Student: The target is a PemK/MazF family toxin of a type II toxin-antitoxin system from Alphaproteobacteria: MPTSEPAIRQWDVVVLPFPYADRLAEKRRPAVVVSKADLAHDHGIVWVAMITSTMNAGWSCDIPLADGPETGLTAPSVIRPWKLATVDVGRIVRIAGRIRRDEAAKLSEALASVI

The starting nanobody is: QVQLVESGGGLVQAGGSLRLSCAASGSTISNYFVGWYRQAPGKQRDFLAVIDSRGGTLYADSVKGRFTISRDNAKNTAYLQMNSLKVEDTAVYYCAAKRDAGDDRPYWGQGTQVTVSS

Folding the sequences together gives this model.
């Protein structure tokens, strides 16, 4: 019996195609859903904060993600709250996991000066 | 480089309406999140509303139903329609723009004063 995919929720870690200037491939990047579910329901979109590796870290606003299986990420990573994007729900490749509550609290605080 | 200039502030009676404008220059803001914020003296800056590049909107609970954010990309301008104003809405109002999927930090306007009298 097939089951429905869970709805995308705020604080999910998702994998999405990244439409930067590299037109030759749809690179895939992780991101954290920061919008509430009603945006997805009402408009078919989500807002995400991009995730990058700790090797690219150094922005003062970067939020380290804890190592472990919760996020579904395979490399040490940070959330970059200032790197916000609008994404069609249908372009999300998969839900990889979720961020932890303390990480979500830090992200909410950082976003209060942006969203 | 984007420069933002707010306008439309002023003195208004409680229950009245104002429309704020956030005019952008330097680059088009069609691919930007645009948000409105306010700050009363001695208080932290409060988020009010944001509109994304595709027309998705989010409102703070304190203004939902009274304030409406919109944008006119042809005029490179965003708006905040404020209805049913209350004395507690008195503040300096700021707009900010953040490029969708961009690496640059948000750009901020200098603010416009809104004063609501009883």
């Amino acid at each position: 019996m097939p089951t429905s995919e869970p709805a995308i929720r705020q604080w999910d870690v998702v994998v999405l195609p990244f439409p930067y200037a590299d037109r030759l491939a749809e690179k895939r990047r992780p991101a954290v859903v920061v919008s509430k579910a009603d945006l997805a329901h009402d408009h078919g979109i989500v807002w995400v904060a991009m995730i990058t590796s700790t090797m690219n870290a150094g922005w003062s606003c970067d939020i380290p993600l804890a190592d472990g299986p919760e996020t579904g990420l395979t490399a040490p990573s940070v959330i970059r709250p200032w790197k916000l994007a609008t994404v069609d729900v249908g372009r999300i490749v998969r839900i990889a996991g979720r961020i932890r509550r303390d990480e979500a609290a830090k992200l909410s605080e950082a976003l209060a000066s942006v969203i | 480089q984007v420069q933002l200039v707010e306008s439309g502030g002023g003195l208004v009676q409680a229950g009245g309406s104002l429309r704020l404008s956030c005019a952008a220059s330097g680059s088009t803001i069609s691919n930007y999140f645009v948000g409105w914020y306010r700050q009363a003296p001695g208080k932290q800056r409060d988020f009010l509303a944001v509109i994304d590049s595709r027309g998705g909107t989010l409102y703070a609970d304190s203004v939902k139903g009274r304030f409406t954010i919109s944008r006119d990309n042809a005029k490179n301008t965003a708006y905040l329609q404020m209805n049913s104003l209350k004395v507690e809405d008195t503040a300096v109002y700021y707009c900010a723009a953040k490029r969708d999927a961009g690496d640059d930090r948000p750009y901020w306007g200098q603010g416009t004063q809104v004063t609501v009298s009883s």

Tutor: Every structure and binding outcome here is a model's prediction rather than a measurement.

Student: Numbering sequentially along each chain, the first trial is A101L in CDR3. What happens?

Tutor: Predicted binding is weaker. The binder's Ala101 makes a backbone-to-backbone hydrogen bond with the target's Leu84. Leucine may be too bulky for so close an approach, though the variant has no reliable pose to confirm that.

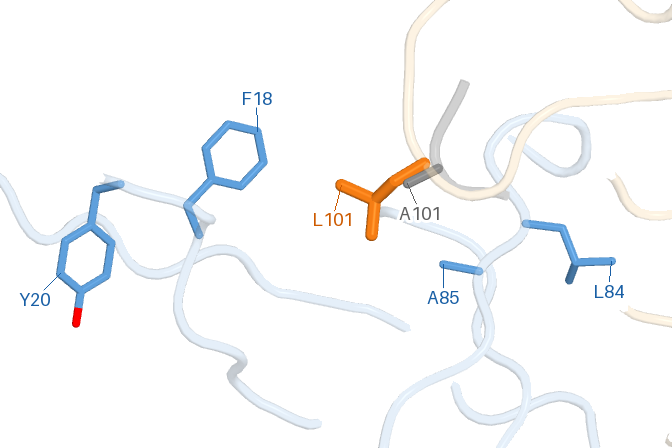
A101L near the target's Tyr20, Leu84 and Ala85, with the old side chain gray, the new one orange and target residues blue. Here and below, any dashes link polar atoms that lie close in one sampled model; only those that persist from model to model count as bonds in the text.

Student: What about F33S, in CDR1?

Tutor: It weakens predicted binding. The binder's Phe33 rests against the target's Trp47, Leu84 and Ala85. The variant's placement is uncertain, but small, polar serine probably cannot cover that hydrophobic patch.

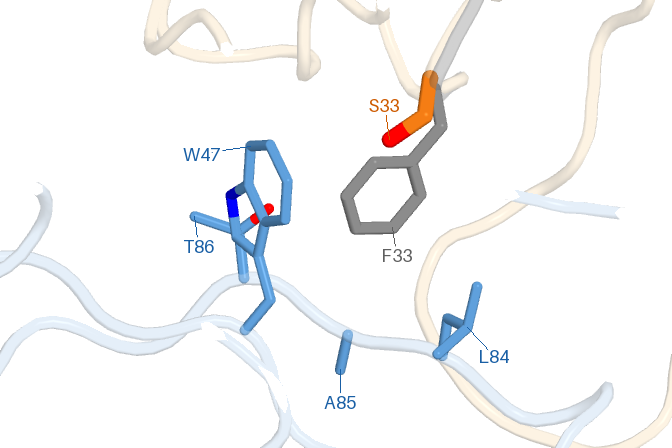
F33S overlaid on the reference pose, with the target's Trp47, Leu84 and Ala85.

Student: And G102S, in CDR3?

Tutor: Binding is predicted to be weaker. The binder's Gly102 only grazes the target's Trp82, Lys83 and Leu84, and serine yields no dependable pose. The loop may need glycine's flexibility, but contacts cannot settle that.

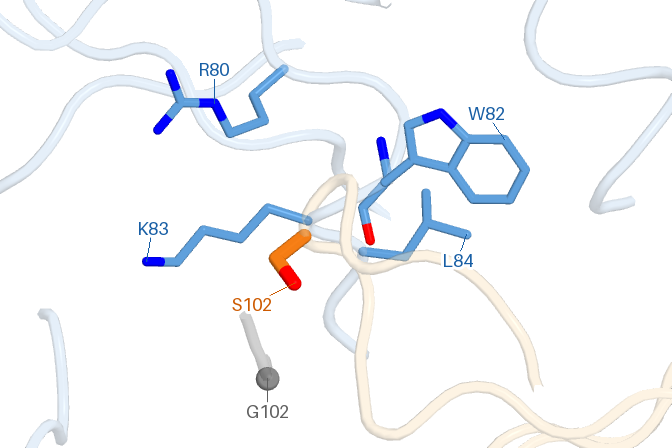
G102S overlaid on the reference pose, near the target's Trp82, Lys83 and Leu84.

Student: What does A101G do?

Tutor: Predicted binding is stronger, and this becomes the reference. Glycine keeps the backbone bond to the target's Leu84. Elsewhere, the binder's Tyr37 loses a hydrogen bond to the target's Val114, and its Phe47 loses contact with Ile115, so contacts don't explain the gain. Since leucine fares worse than alanine, a minimal residue may help the loop settle.

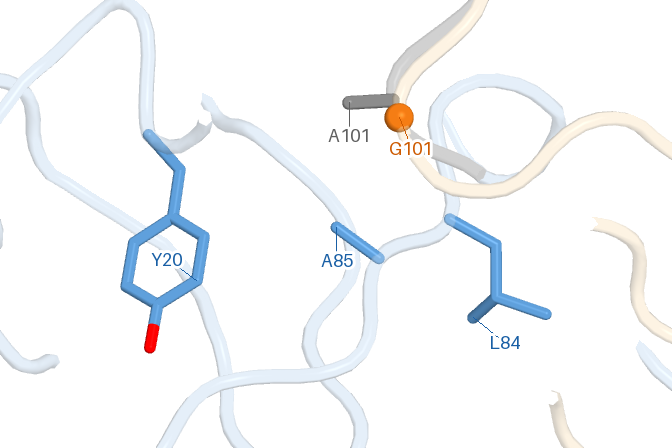
A101G beside the target's Tyr20, Leu84 and Ala85.

Student: With Gly101 carried forward, how does F33W fare?

Tutor: Predicted binding is much weaker, and the model cannot place the variant with confidence. Tryptophan is aromatic too, but may be too large for the space phenylalanine fills beside the target's Trp47, Leu84 and Ala85.

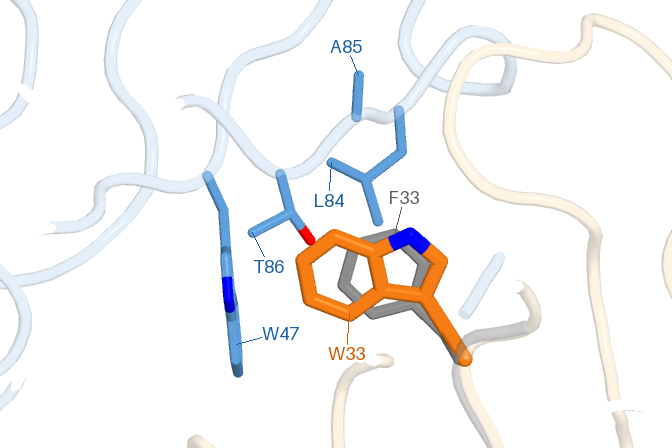
F33W overlaid on the reference pose, with the target's Trp47, Leu84 and Ala85.

Student: What of L58H, in CDR2?

Tutor: The prediction is for far weaker binding. The binder's Leu58 lies against the target's Trp47. More polar histidine may suit that ring's surroundings poorly, although no trustworthy pose shows where it goes.

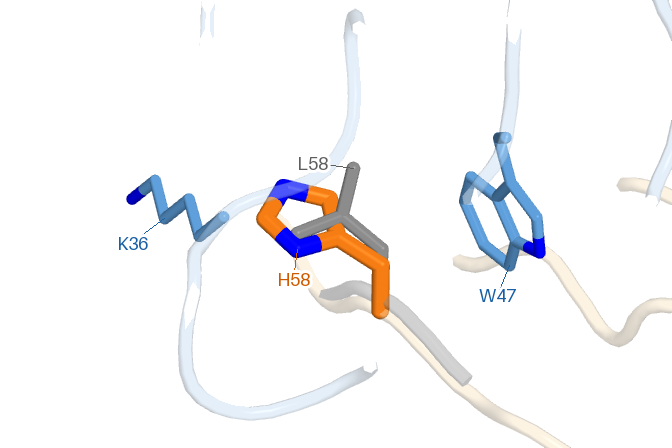
L58H overlaid on the reference pose, with the target's Lys36 and Trp47.

Student: And F33I?

Tutor: Much weaker predicted binding, with an uncertain pose. Isoleucine is hydrophobic, but its branched shape probably cannot reproduce a flat ring's fit against the target's Trp47, Leu84 and Ala85.

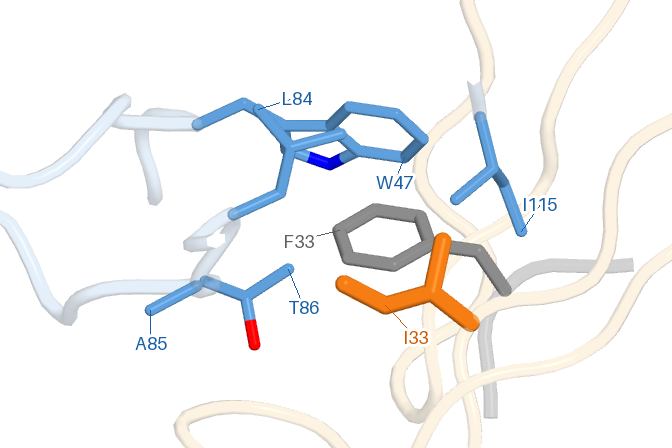
F33I near the target's Trp47, Leu84, Ala85 and Ile115.

Student: How about D100E, in CDR3?

Tutor: Predicted binding comes out weaker. The binder's Asp100 touches the target's Ala85 and Thr86, hydrogen bonding to both the backbone and side chain of Thr86. Glutamate keeps the charge, but its extra carbon may spoil that geometry. No reliable pose is available to check.

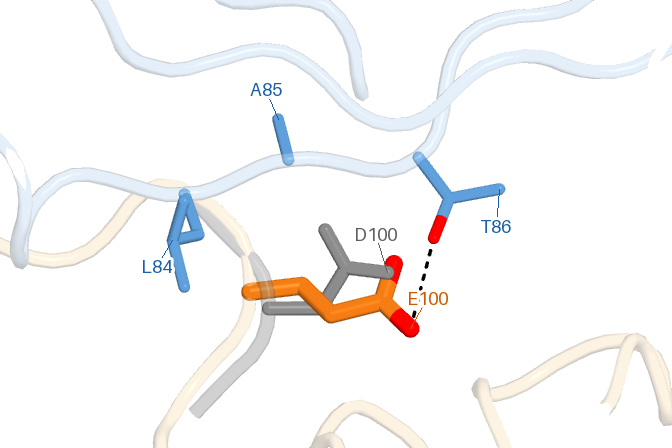
D100E beside the target's Leu84, Ala85 and Thr86.

Student: What follows from R105E, in the same loop?

Tutor: Binding is predicted to be far weaker. The binder's Arg105 lies against the target's Trp82. Arginine's long, positive side chain generally suits an aromatic face better than glutamate does, a plausible explanation that the variant's uncertain placement leaves open.

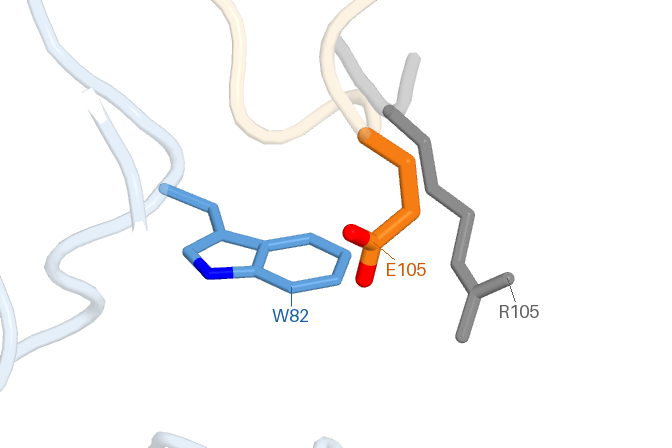
R105E overlaid on the reference pose, with the target's Trp82.

Student: What happens with G56F, in CDR2?

Tutor: Predicted binding is much stronger, making this the reference. The binder's Gly56 hardly reaches the target's Leu39 and Trp47, whereas phenylalanine nestles against Leu39, His43 and Ile45. Covering this largely hydrophobic patch probably drives the gain. The binder's Phe47 also meets the target's Ala112, and its Asp52 gains a hydrogen bond to Thr86, while its Asp100 stops packing against that threonine.

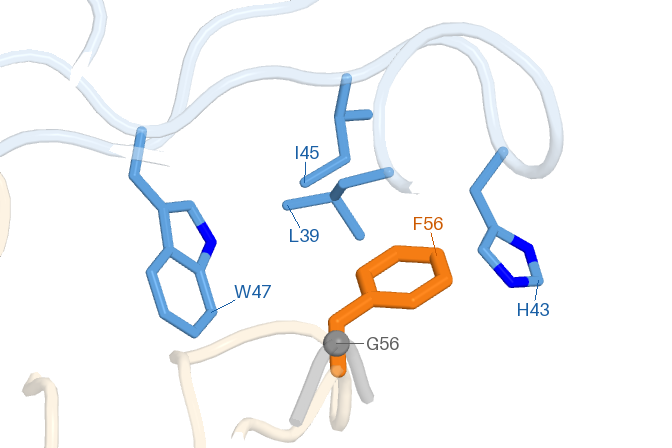
G56F with the target's Leu39, His43, Ile45 and Trp47.

Student: With Gly101 and Phe56 in place, what does F33L give?

Tutor: Far weaker predicted binding. In this reference, the binder's Phe33 touches the target's Trp47, Leu84, Ala85 and Thr86; with leucine, no convincing pose emerges. As with isoleucine, hydrophobicity alone seems insufficient.

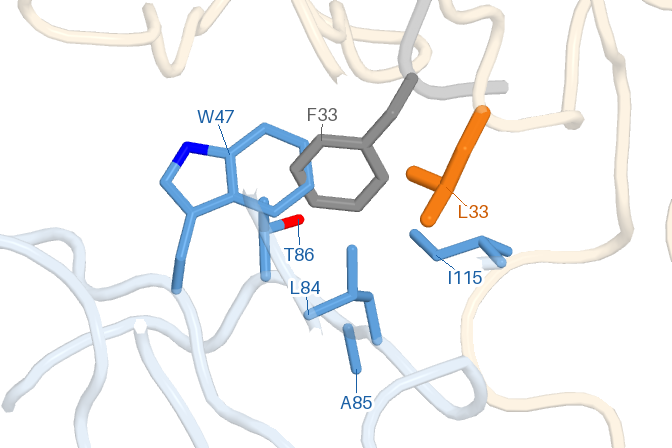
F33L near the target's Trp47, Leu84, Ala85 and Thr86.

Student: And K98L, in CDR3?

Tutor: It strengthens predicted binding and becomes the reference. The binder's Lys98 touches the target's Trp82 and hydrogen bonds to its backbone. Leucine gives up that bond but contacts both Trp82 and Leu84. Nonpolar packing, without a charge to bury, seems to outweigh the loss, even though the binder's Asp103 also stops packing against the target's Lys83.

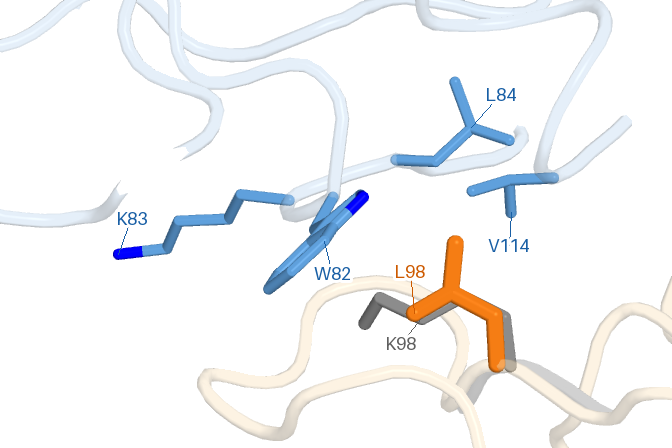
K98L with the target's Trp82, Lys83, Leu84 and Val114.

Student: Keeping Leu98 as well, how does D100Q compare?

Tutor: Predicted binding is much weaker. Glutamine touches and hydrogen bonds to the target's Thr86, but loses aspartate's bond to the Thr86 backbone and its contact with Ala85. Since glutamate also falls short, length seems to matter here, and not just charge.

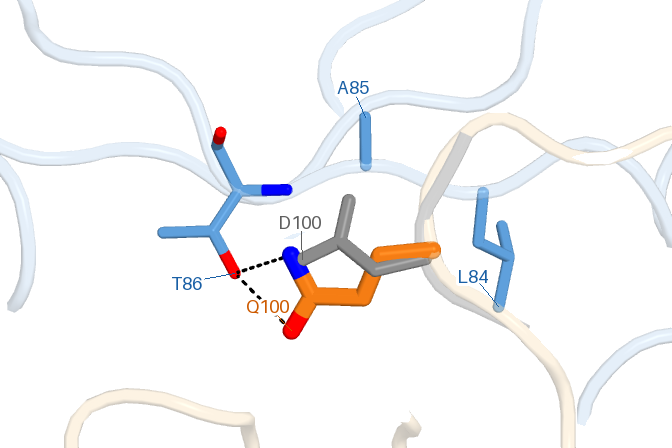
D100Q beside the target's Leu84, Ala85 and Thr86.

Student: What about G101L?

Tutor: The model predicts far weaker binding and finds no dependable pose. The binder's Gly101 bonds backbone to backbone with the target's Leu84. Leucine trails both glycine and alanine here, suggesting that bulk obstructs this pairing.

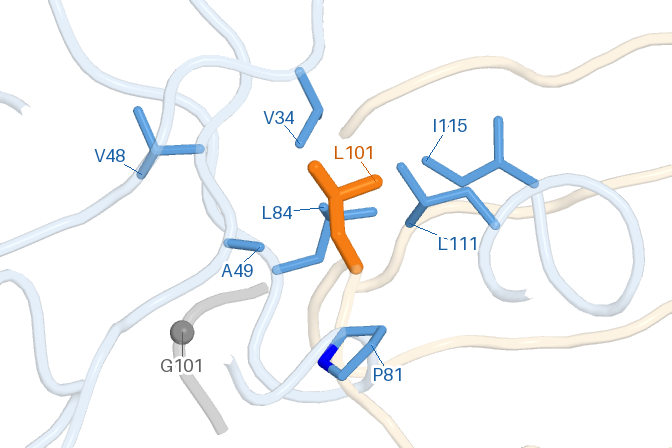
G101L overlaid on the reference pose, with target residues including Pro81, Leu84 and Leu111.

Student: And R54N, in CDR2?

Tutor: Predicted binding becomes much weaker. The binder's Arg54 rests on the target's Thr86 and forms a salt bridge with Asp88. Short, neutral asparagine only brushes Thr86 and loses the bridge, so reach and positive charge probably both count.

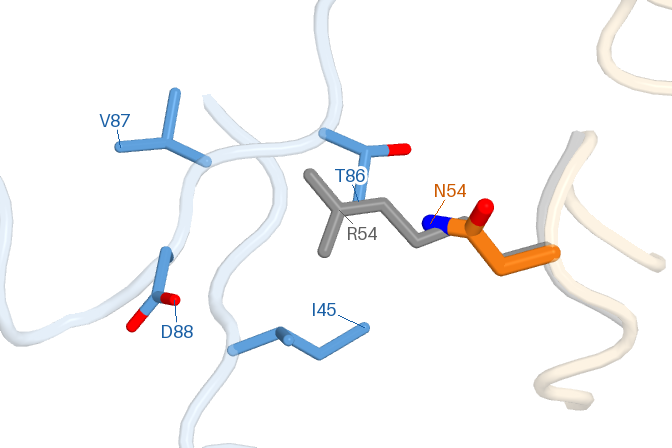
R54N with the target's Ile45, Thr86 and Asp88.

Student: What does S53G do next door?

Tutor: Predicted binding is about the same, so the reference stays. The binder's Ser53 scarcely touches the target's Thr86, and glycine makes no lasting contact. The binder's Phe33 picks up Thr86, while its Tyr37 loses packing with the target's Val114 and hydrogen bonds to Val114 and Ile115. Contacts don't explain why those losses cost so little.

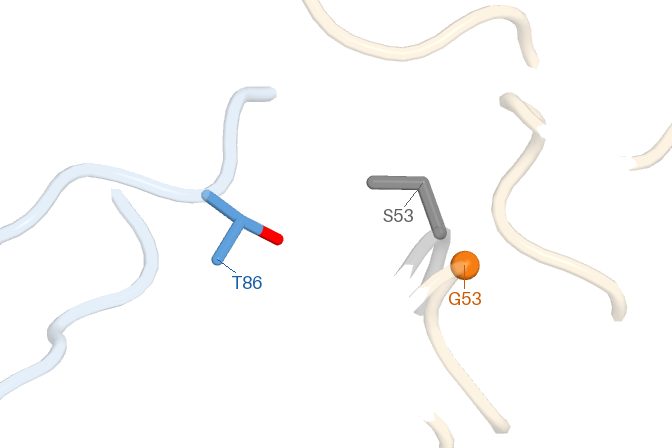
S53G near the target's Thr86.

Student: How does D103V, in CDR3, turn out?

Tutor: It gives weaker predicted binding. The binder's Asp103 lies against the target's Trp59 and forms a salt bridge with Lys83. Valine makes only glancing contact with either, so its hydrophobic side chain appears to gain little here.

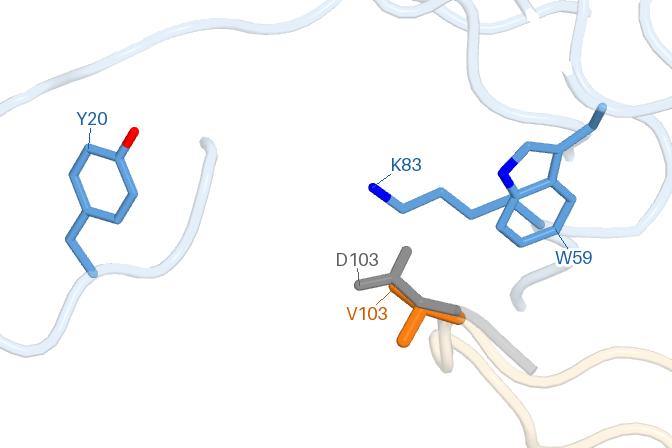
D103V with the target's Tyr20, Trp59 and Lys83.

Student: And D103G?

Tutor: Predicted binding is essentially unchanged, and the edit is not kept. Glycine also loses the bridge to the target's Lys83 and only skims Trp59. The missing bridge alone therefore cannot explain valine's result; its branched side chain may sit awkwardly in the loop.

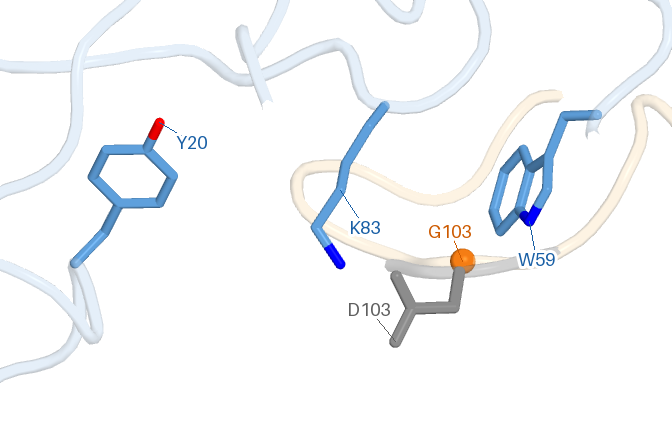
D103G with the target's Tyr20, Trp59 and Lys83.

Student: What about F33V?

Tutor: Predicted binding is far weaker, with no reliable pose. Valine is probably too short to span the target's Trp47, Leu84 and Ala85. Smaller, branched and larger replacements all suggest a site that fits phenylalanine's size and shape.

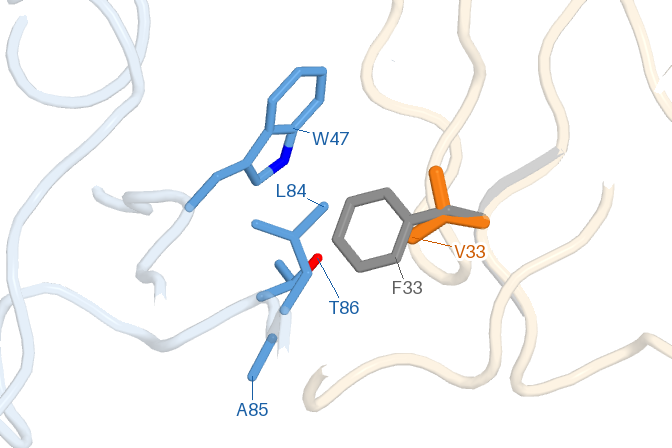
F33V overlaid on the reference pose, with the target's Trp47, Leu84 and Ala85.

Student: Which design is best overall?

Tutor: The one carrying A101G, G56F and K98L. Its predicted binding is much stronger than the starting design's, though the modelled interface is only moderately confident.

Its sequence is: QVQLVESGGGLVQAGGSLRLSCAASGSTISNYFVGWYRQAPGKQRDFLAVIDSRGFTLYADSVKGRFTISRDNAKNTAYLQMNSLKVEDTAVYYCAALRDGGDDRPYWGQGTQVTVSS

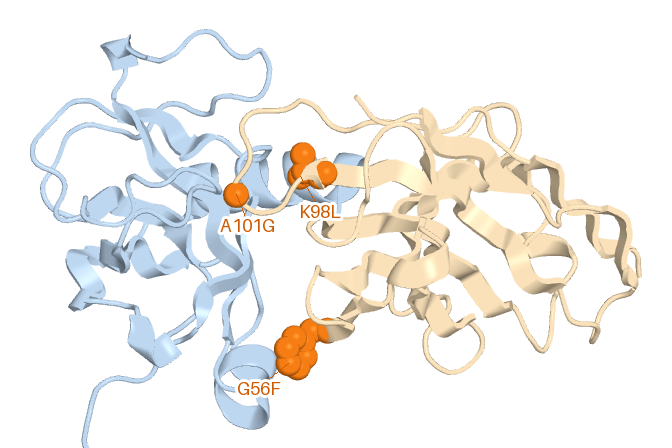
The final complex, with the target pale blue, the binder pale orange and side chains that differ from the start as orange spheres.

Student: So what does this target want from a binder?

Tutor: The predictions favor well-fitted hydrophobic side chains: the binder's Phe33 against the target's Trp47, Leu84 and Ala85, Leu58 against Trp47, Phe56 over Leu39, His43 and Ile45, and Leu98 between Trp82 and Leu84. The binder's framework Tyr37 and Phe47 contact the target's C-terminal residues, but no trial edits them.

Among polar contacts, they favor the binder's short Asp100 at the target's Thr86, Arg54 reaching Asp88 and Arg105 against Trp82. Glycine is preferred at binder position 101, whose backbone pairs with the target's Leu84, and at 102. The binder's Ser53 and Asp103 seem less important, as each tolerates glycine.

The predictions argue against replacing the binder's Phe33, adding bulk at 101 or 102, lengthening 100, removing the positive charge at 54 or reversing it at 105, and placing histidine at 58 or valine at 103.